Interviewer: The target is a VPLPA-CTERM protein sorting domain-containing protein from Pseudomonadota, possibly just one domain of it.

Its sequence: MRLFKLLTAVFAATISLSAAGQLHAATLDGATVDVNFYFPNTSTLYCASGSQVVGAGVEYPAGCSGFAPVSIDVSGSQVIVGHSNQAGFQAGAFNGFVMSLLSGPAISGLAYNAGSSSLGVTSSSFTASSMSFNFASQGSGTAVFDVSFATGAIPLPAGAPLLLTGIAGMAWLRRRKAKMA

The starting 75-residue minibinder: MSLKEKALKVLELNPKSRDNAEKILEAVVKDAPGKNEDERIYKFLKDPYYAFKNDPKNKKAIDLIKEVIEEYESQ

Folding the sequences together gives this model.
Amino acid sequence: MRLFKLLTAVFAATISLSAAGQLHAATLDGATVDVNFYFPNTSTLYCASGSQVVGAGVEYPAGCSGFAPVSIDVSGSQVIVGHSNQAGFQAGAFNGFVMSLLSGPAISGLAYNAGSSSLGVTSSSFTASSMSFNFASQGSGTAVFDVSFATGAIPLPAGAPLLLTGIAGMAWLRRRKAKMA
Amino acid sequence: MSLKEKALKVLELNPKSRDNAEKILEAVVKDAPGKNEDERIYKFLKDPYYAFKNDPKNKKAIDLIKEVIEEYESQ
């Protein structure tokens, strides 16, 4: 009886330590992301590409499904953007997408990897729960971005609800405009 | 039908953009690059045409885009 209780407590403590150690490995794998495309500026949502769970495949093989020939592959700590159409990205104040993390670790950095890329970037930025990618005036090819995460690999805080409210507000405005037509 | 009216119908055919179609078109004609509204619409629709002209799921939208391209280029 006493030895079994002691073994149970040691086993539970060992499991807890092992679980804590695994939580230090921050990646985007298993995170839920949501992608919105904007053009010709950041106020104009032209395509809501929806949510995906980051896995082994390409999360957005045709970003705006039959309208924007942009692929987005999220793997580990990278975002890989493809544009295969020879026309490239039109000029403007913004031509690209915002990726929101509905779940996953907090973002602490976003870096364009020039050595692995053939598609340029015009600008990029991030928050703890989102990444913005502007390709206005860029051609075609593959752009690779390296993502860094906050220490401790803690799941996203309440910031994700604030971002979702903004996305929902834009969708709500779209619905009101469509009905008024 | 004007180029603007055809472009609106193209946007309305895509479920991912249809709820925002009028706002998108208004932004394109106002703020996209081009010398006038017709050129801005033409340039905006040319990219989808070349990307998807062979996809049978998009045939109705592609036919409208082709009409815009041909009408603009014949001017």
């Amino acid at each position: 009886m006493r030895l079994f209780k002691l073994l149970t407590a040691v086993f539970a403590a060992t499991i807890s330590l092992s679980a804590a150690g695994q939580l230090h490995a921050a990646t985007l794998d298993g995170a839920t992301v949501d992608v919105n495309f904007y053009f010709p500026n950041t106020s104009t949502l032209y395509c809501a590409s929806g949510s995906q769970v980051v896995g082994a495949g390409v999360e957005y093989p045709a970003g705006c499904s039959g309208f924007a020939p942009v692929s987005i592959d999220v793997s580990g700590s990278q975002v890989i953007v493809g544009h295969s159409n020879q026309a490239g990205f039109q000029a403007g104040a913004f031509n690209g997408f915002v990726m929101s993390l509905l779940s996953g670790p907090a973002i602490s950095g976003l870096a364009y990897n020039a050595g692995s890329s053939s598609l340029g970037v015009t600008s990029s930025s991030f928050t703890a729960s989102s990444m913005s990618f502007n390709f206005a005036s860029q051609g075609s090819g593959t752009a690779v971005f390296d993502v860094s995460f906050a220490t401790g690999a803690i799941p996203l805080p309440a910031g994700a609800p604030l971002l979702l409210t903004g996305i929902a507000g834009m969708a709500w405005l779209r619905r009101r405009k469509a009905k008024m037509a | 039908m004007s180029l603007k009216e055809k472009a609106l119908k193209v946007l309305e055919l895509n479920p991912k953009s249809r709820d925002n179609a009028e706002k998108i078109l208004e932004a394109v004609v106002k703020d996209a690059p081009g010398k006038n509204e017709d050129e801005r619409i033409y340039k905006f629709l040319k990219d989808p045409y070349y990307a998807f002209k062979n996809d049978p799921k998009n045939k109705k939208a592609i036919d409208l885009i082709k009409e815009v391209i041909e009408e603009y280029e014949s001017q």

Where does it sit?

Designer: On the target's strand from Y46 to S49 and nearby loops, including F39 to L45 and C64 to P69. All structures and binding effects here are computed, not measured, and may be mistaken.

Interviewer: Taking the start as our baseline, are the binder substitutions V10P, I24Y, A27V and V28L likely to reinforce the interaction?

Designer: No, likely badly undermined, with no reliable pose. V10 had rested on target F67, and I24 on L45 and Y46. Proline may disrupt helix 1, while larger side chains may crowd helix 2.

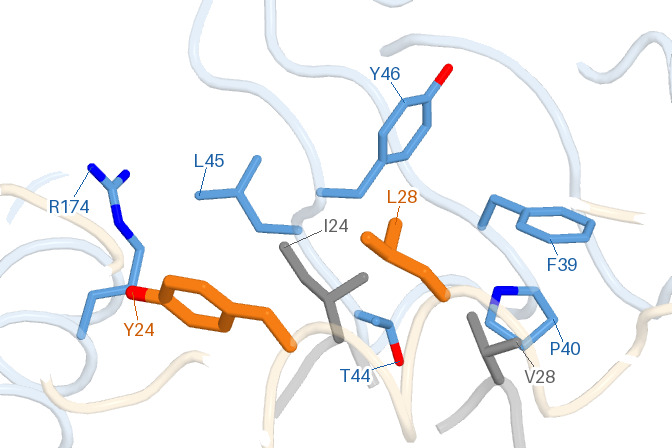
I24Y and V28L overlaid on the baseline pose near target P40, L45 and Y46, with old side chains gray, new ones orange and target residues blue. Throughout, dashed lines are the polar contacts of just the one model drawn; only those that persist from model to model count as bonds in the text.

Interviewer: Tell me whether K16E, D31E, K43N and D47S leave binding better or worse.

Designer: Far better, as predicted, so this mutant becomes the baseline. In the binder's loop, E16 keeps lysine's backbone pairing with target A48 and adds hydrogen bonds to S49, S65 and the backbone of C64 and S65. A carboxylate suits hydroxyl and amide donors, so it plausibly contributes, though four residues change together. E31 still bonds to target N41, N43 remains peripheral, and S47 gives up bonds to N85.

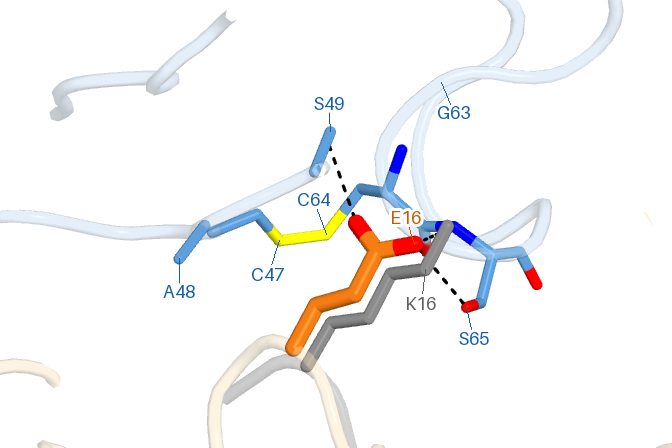
K16E beside target A48, S49, C64 and S65.

Interviewer: Your verdict on E16Q, A32V, N43R and P48I: tighter, looser or the same?

Designer: Much looser, in the model. Q16 keeps backbone bonds to target A48 and S65 but loses glutamate's other bonds and packing. The neutral amide may be a poorer acceptor. V32 adds contact with target P40, yet the baseline stays.

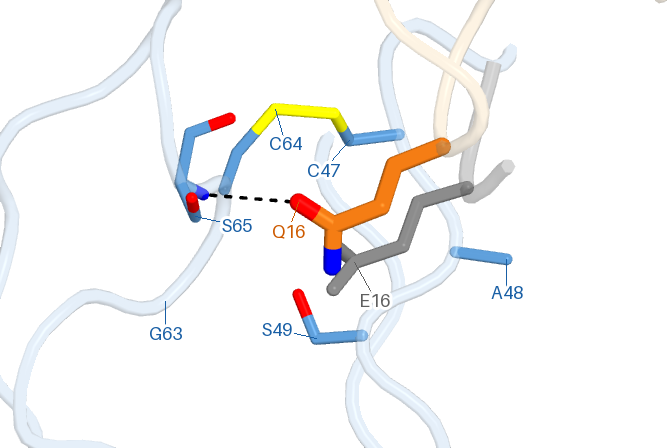
E16Q beside target A48, S49 and S65.

Interviewer: Is combining E16K, N43S and F44V neutral?

Designer: No, it's predicted to be very detrimental, leaving no trustworthy pose. Lysine cannot accept hydrogen bonds as glutamate does, and valine removes the helix 3 ring that lay against target F39 and Y46. Either could matter.

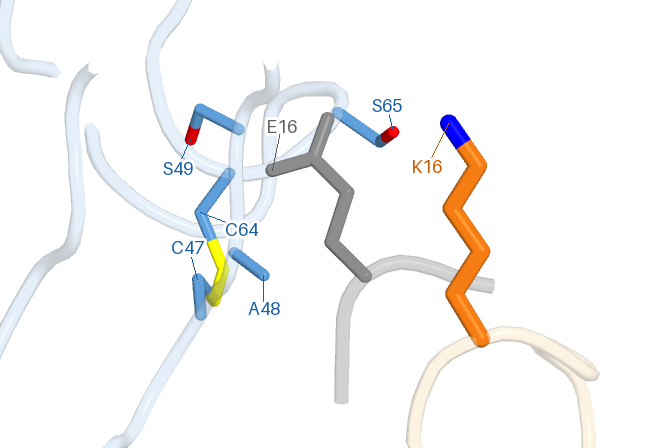
E16K overlaid on the baseline pose near target S49 and S65.

Interviewer: Might V10P, N20T and A32L strengthen the interaction?

Designer: No, they likely weaken it greatly, and the placement is uncertain. Proline again enters helix 1 where valine met target F67, and threonine replaces the asparagine bonded to target L45's backbone. Leucine's own effect beside target F39 can't be separated out.

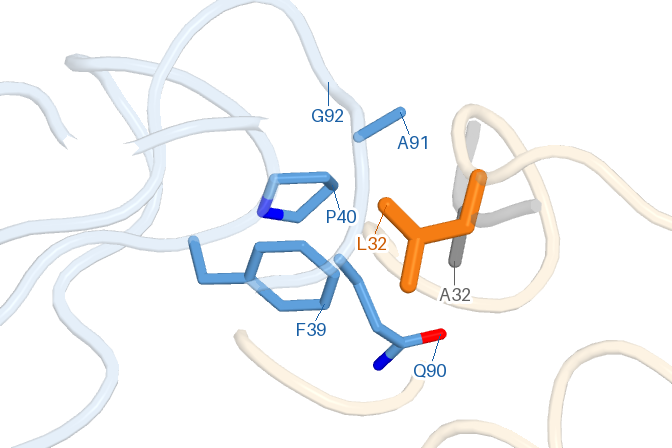
A32L overlaid on the baseline pose near target F39 and P40.

Interviewer: Better or worse with N14D, E16K and I24L?

Designer: Predicted far worse. K16 merely rests on target S65, its hydrogen bonds gone. D14 trades a bond to target C64's backbone for one to S65. L24 keeps only Y46 of the target's T44, L45 and Y46, suggesting isoleucine's branching fits better.

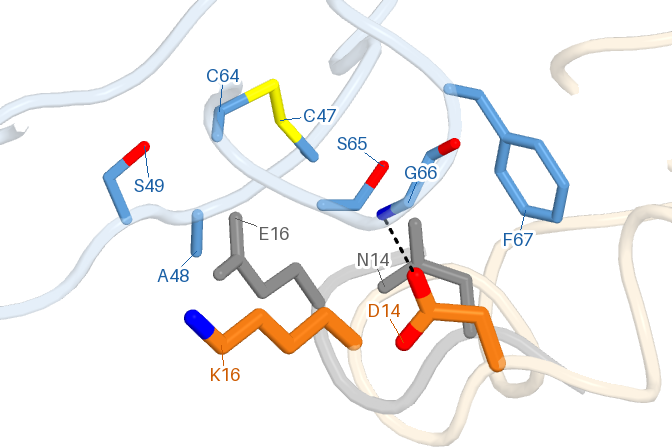
E16K and N14D near target C64, S65 and F67.

Interviewer: Tighter or looser with E16I, A27Y and F52Y?

Designer: Much looser, by prediction, and the binder shifts. I16 lies against target L45 through C47, but its hydrocarbon side chain cannot hydrogen-bond. Both tyrosines find new backbone bonds on the target, apparently without compensating.

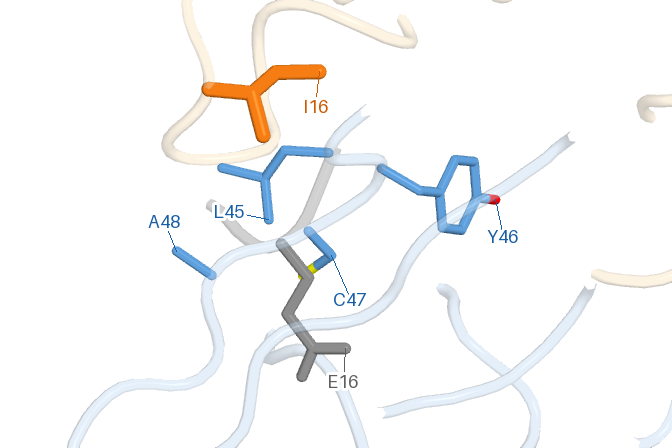
E16I near target L45 to A48, with the old binder overlaid on the new pose.

Interviewer: Are L11I, N14P, E31S and P33E neutral together?

Designer: No, they're expected to be highly detrimental, with no dependable pose. Proline lacks the amide with which N14 bonded to target C64, and serine may be too short to reach target N41 as E31 did.

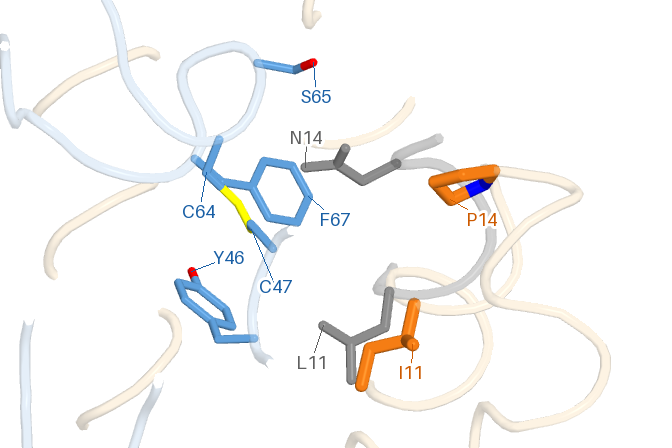
N14P and L11I overlaid on the baseline pose near target Y46, C64 and F67.

Interviewer: Are E16M, I24L and F44H likely to reinforce binding?

Designer: No, likely severely undermined; the model can't place this mutant confidently. Methionine offers length without glutamate's carboxylate, and histidine brings polarity to the contact with target F39 and Y46, both plausible costs.

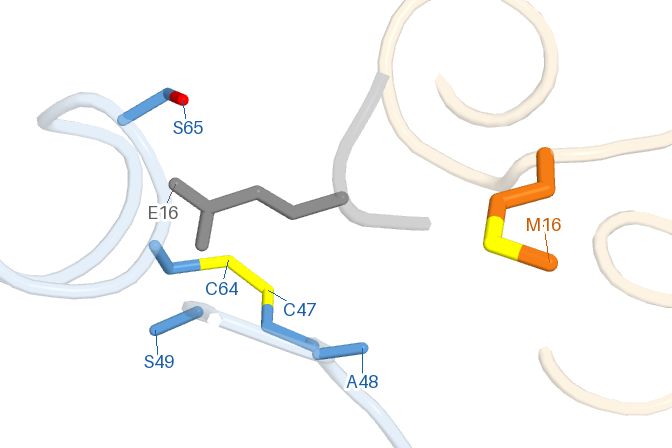
E16M overlaid on the baseline pose near target S49 and S65.

Interviewer: Do A27M, E31T, P33H and P48L leave binding better or worse?

Designer: Far worse, the prediction says, with no clear pose. Methionine may crowd target P40 and T44, where alanine fitted, and threonine may fall short of N41. Losing two prolines could also loosen the binder's shape.

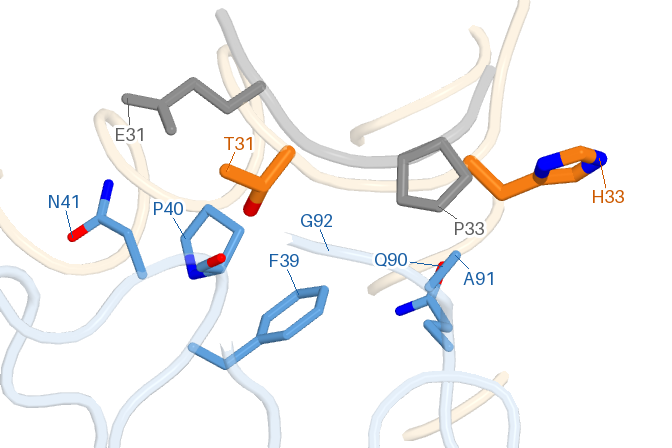
P33H and E31T overlaid on the baseline pose near target P40, N41 and Q90.

Interviewer: What's the verdict on V10A, E16W, A27F and F52L?

Designer: Much looser, as modelled. W16 leans on target C47, C64, S65 and F67 but makes none of glutamate's hydrogen bonds, so bulk seems a poor replacement. A10 loses target F67, F27 trades T44 for F39 and A91, and L52 keeps G66 and F67.

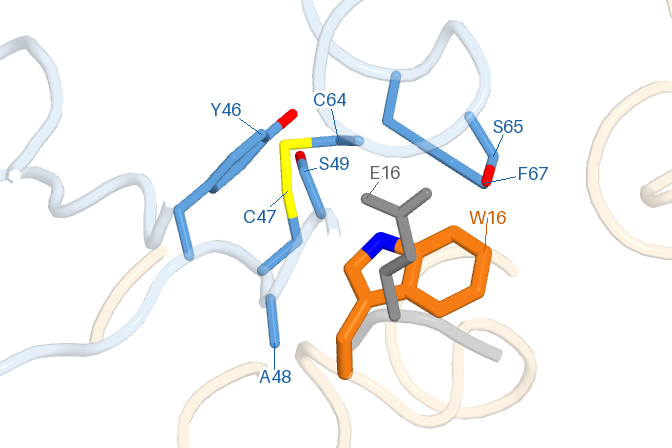
E16W among target C47, C64, S65 and F67.

Interviewer: Is the combination A32L, F52L and I62L neutral?

Designer: No, it's predicted to be beneficial, and becomes the baseline. In its loop, L32 covers target P40 as well as F39, a sensible hydrophobic match. L52 still meets target G66 and F67, while L62 makes no lasting contact. Binder N14 gains a bond to target S65. No substitution can claim sole credit, and two appeared earlier in poorer mutants.

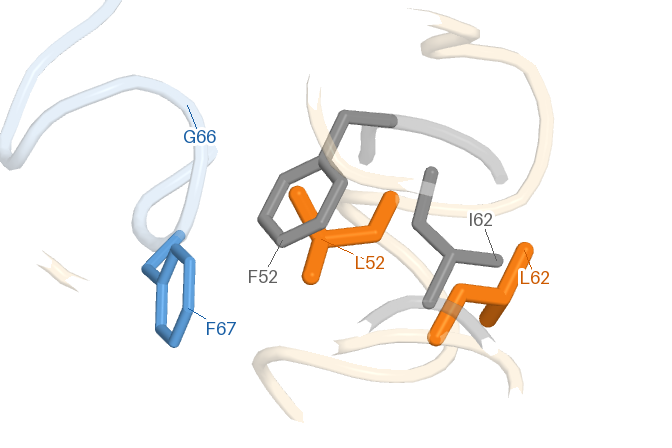
F52L and I62L, shown with target G66 and F67.

Interviewer: Should P15L, E16W, N20M and K23N reinforce the interaction?

Designer: No, they likely undermine it sharply, and the pose moves. M20 keeps target L45, but W16 swings to Y46 and F67, and binder N14 and S17 lose their bonds. The loop's polar contacts seem to depend on one another.

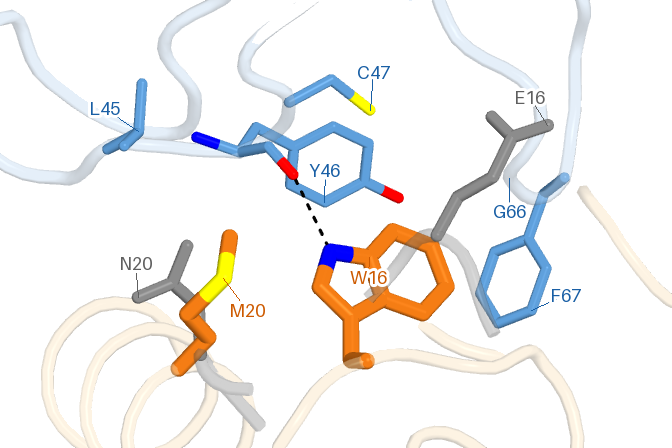
E16W and N20M near target L45, Y46 and F67, with the old binder overlaid on the new pose.

Interviewer: Tell me how the mutant with P15A, N20D and A27R compares with the baseline.

Designer: Computed to bind far worse, without a convincing pose. Charges arrive where N20 met target L45 and A27 met P40 and T44, which may be unfavorable, but the contacts don't settle the cause.

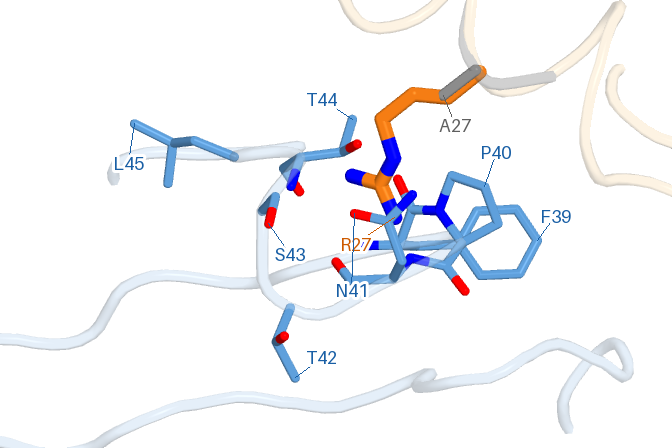
A27R overlaid on the baseline pose near target P40 and T44.

Interviewer: Tighter, looser or unchanged with N14E, E31D, F44L and A51I?

Designer: Predicted much looser, and no pose is credible. Glutamate lacks the donor that N14 offered target C64's backbone, leucine removes an aromatic contact, and isoleucine may crowd target F67 and P69.

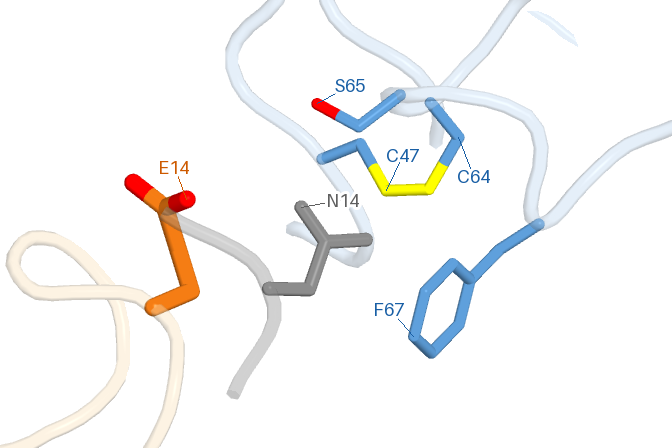
N14E overlaid on the baseline pose near target C64, S65 and F67.

Interviewer: Would E16N, S17L, F44T and L52K be neutral?

Designer: No, strongly detrimental in the model, with the binder displaced. N16 only grazes the target, L17 swaps serine's bond to target Y46 for packing, and T44 scarcely reaches target F39. Polar and hydrophobic contacts seem to suffer together.

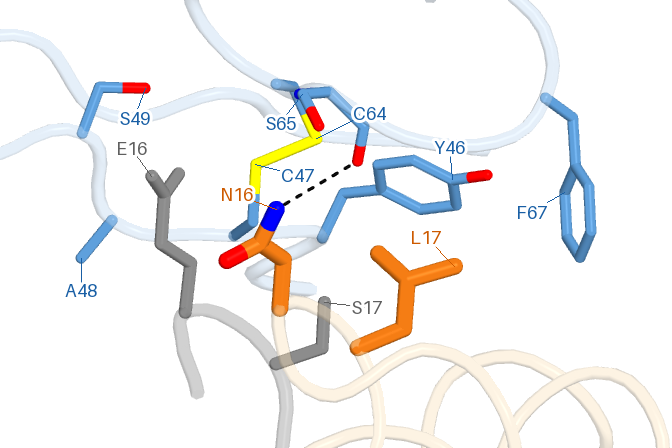
E16N and S17L near target Y46, C47, S65 and F67.

Interviewer: Is binding likely reinforced by L32I, A51M and L52V?

Designer: No, likely greatly undermined. I32 keeps leucine's contacts, but M51 reaches toward target H83 and N85, and both it and V52 leave F67. Uncovering that ring may be costly, and binder N14 loses its bonds too.

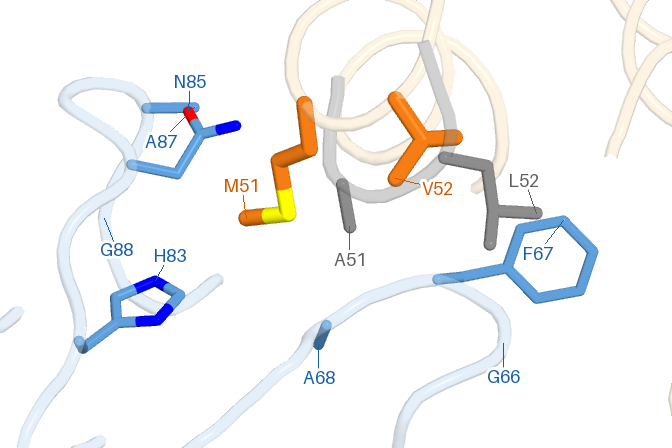
A51M and L52V near target F67, H83 and N85.

Interviewer: Better or worse with E16D, A27R and S47W?

Designer: Worse, by prediction, though less drastically. D16 keeps bonds to target A48 and S65 but loses S49, consistent with a shorter acid partly doing glutamate's job. R27 retains target P40 and T44. W47 gains broad packing and a bond to target H83, while binder V10 loses target F67.

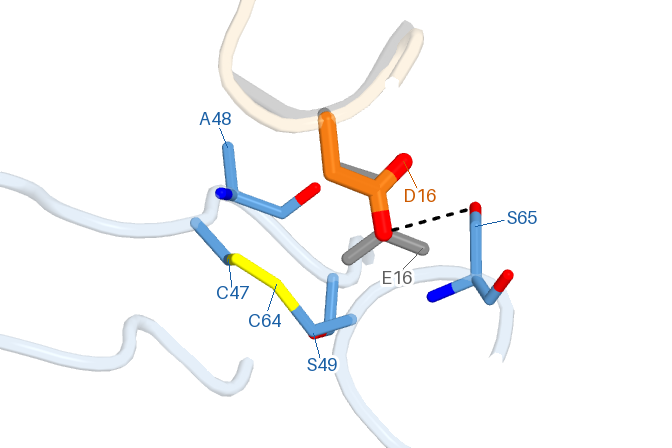
E16D beside target A48, S49 and S65.

Interviewer: Which design comes out best?

Designer: The one carrying K16E, D31E, K43N and D47S, plus A32L, F52L and I62L. Its interface is modelled confidently, and it is predicted to bind far better than the start.

Its sequence: MSLKEKALKVLELNPESRDNAEKILEAVVKELPGKNEDERIYNFLKSPYYALKNDPKNKKALDLIKEVIEEYESQ

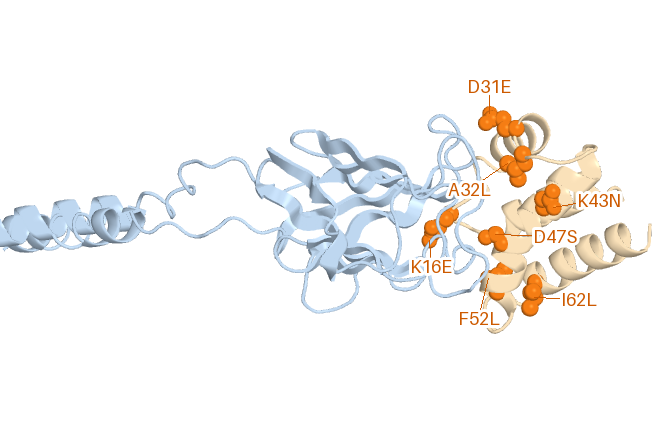
The final complex, target pale blue and binder pale orange, with side chains changed from the start as orange spheres.

Interviewer: What does this target want from a binder?

Designer: The predictions favor a polar loop flanked by hydrophobic packing, though grouped substitutions make each preference an inference. Glutamate at binder position 16 bonds to target S49 and S65 while its backbone pairs with A48, supported by binder N14 and S17. Binder E31 supplies a polar partner for target N41.

Around these, they favor binder I24 against target L45 and Y46, aromatic F44 against F39 and Y46, and L32 over F39 and P40. Binder V10, P48, A51 and L52 cover target F67. They favor keeping positions 27 and 51 small, and avoiding proline at 10 or 14, loss of the acid at 16, and bulk that adds contacts at the expense of the loop's hydrogen bonds.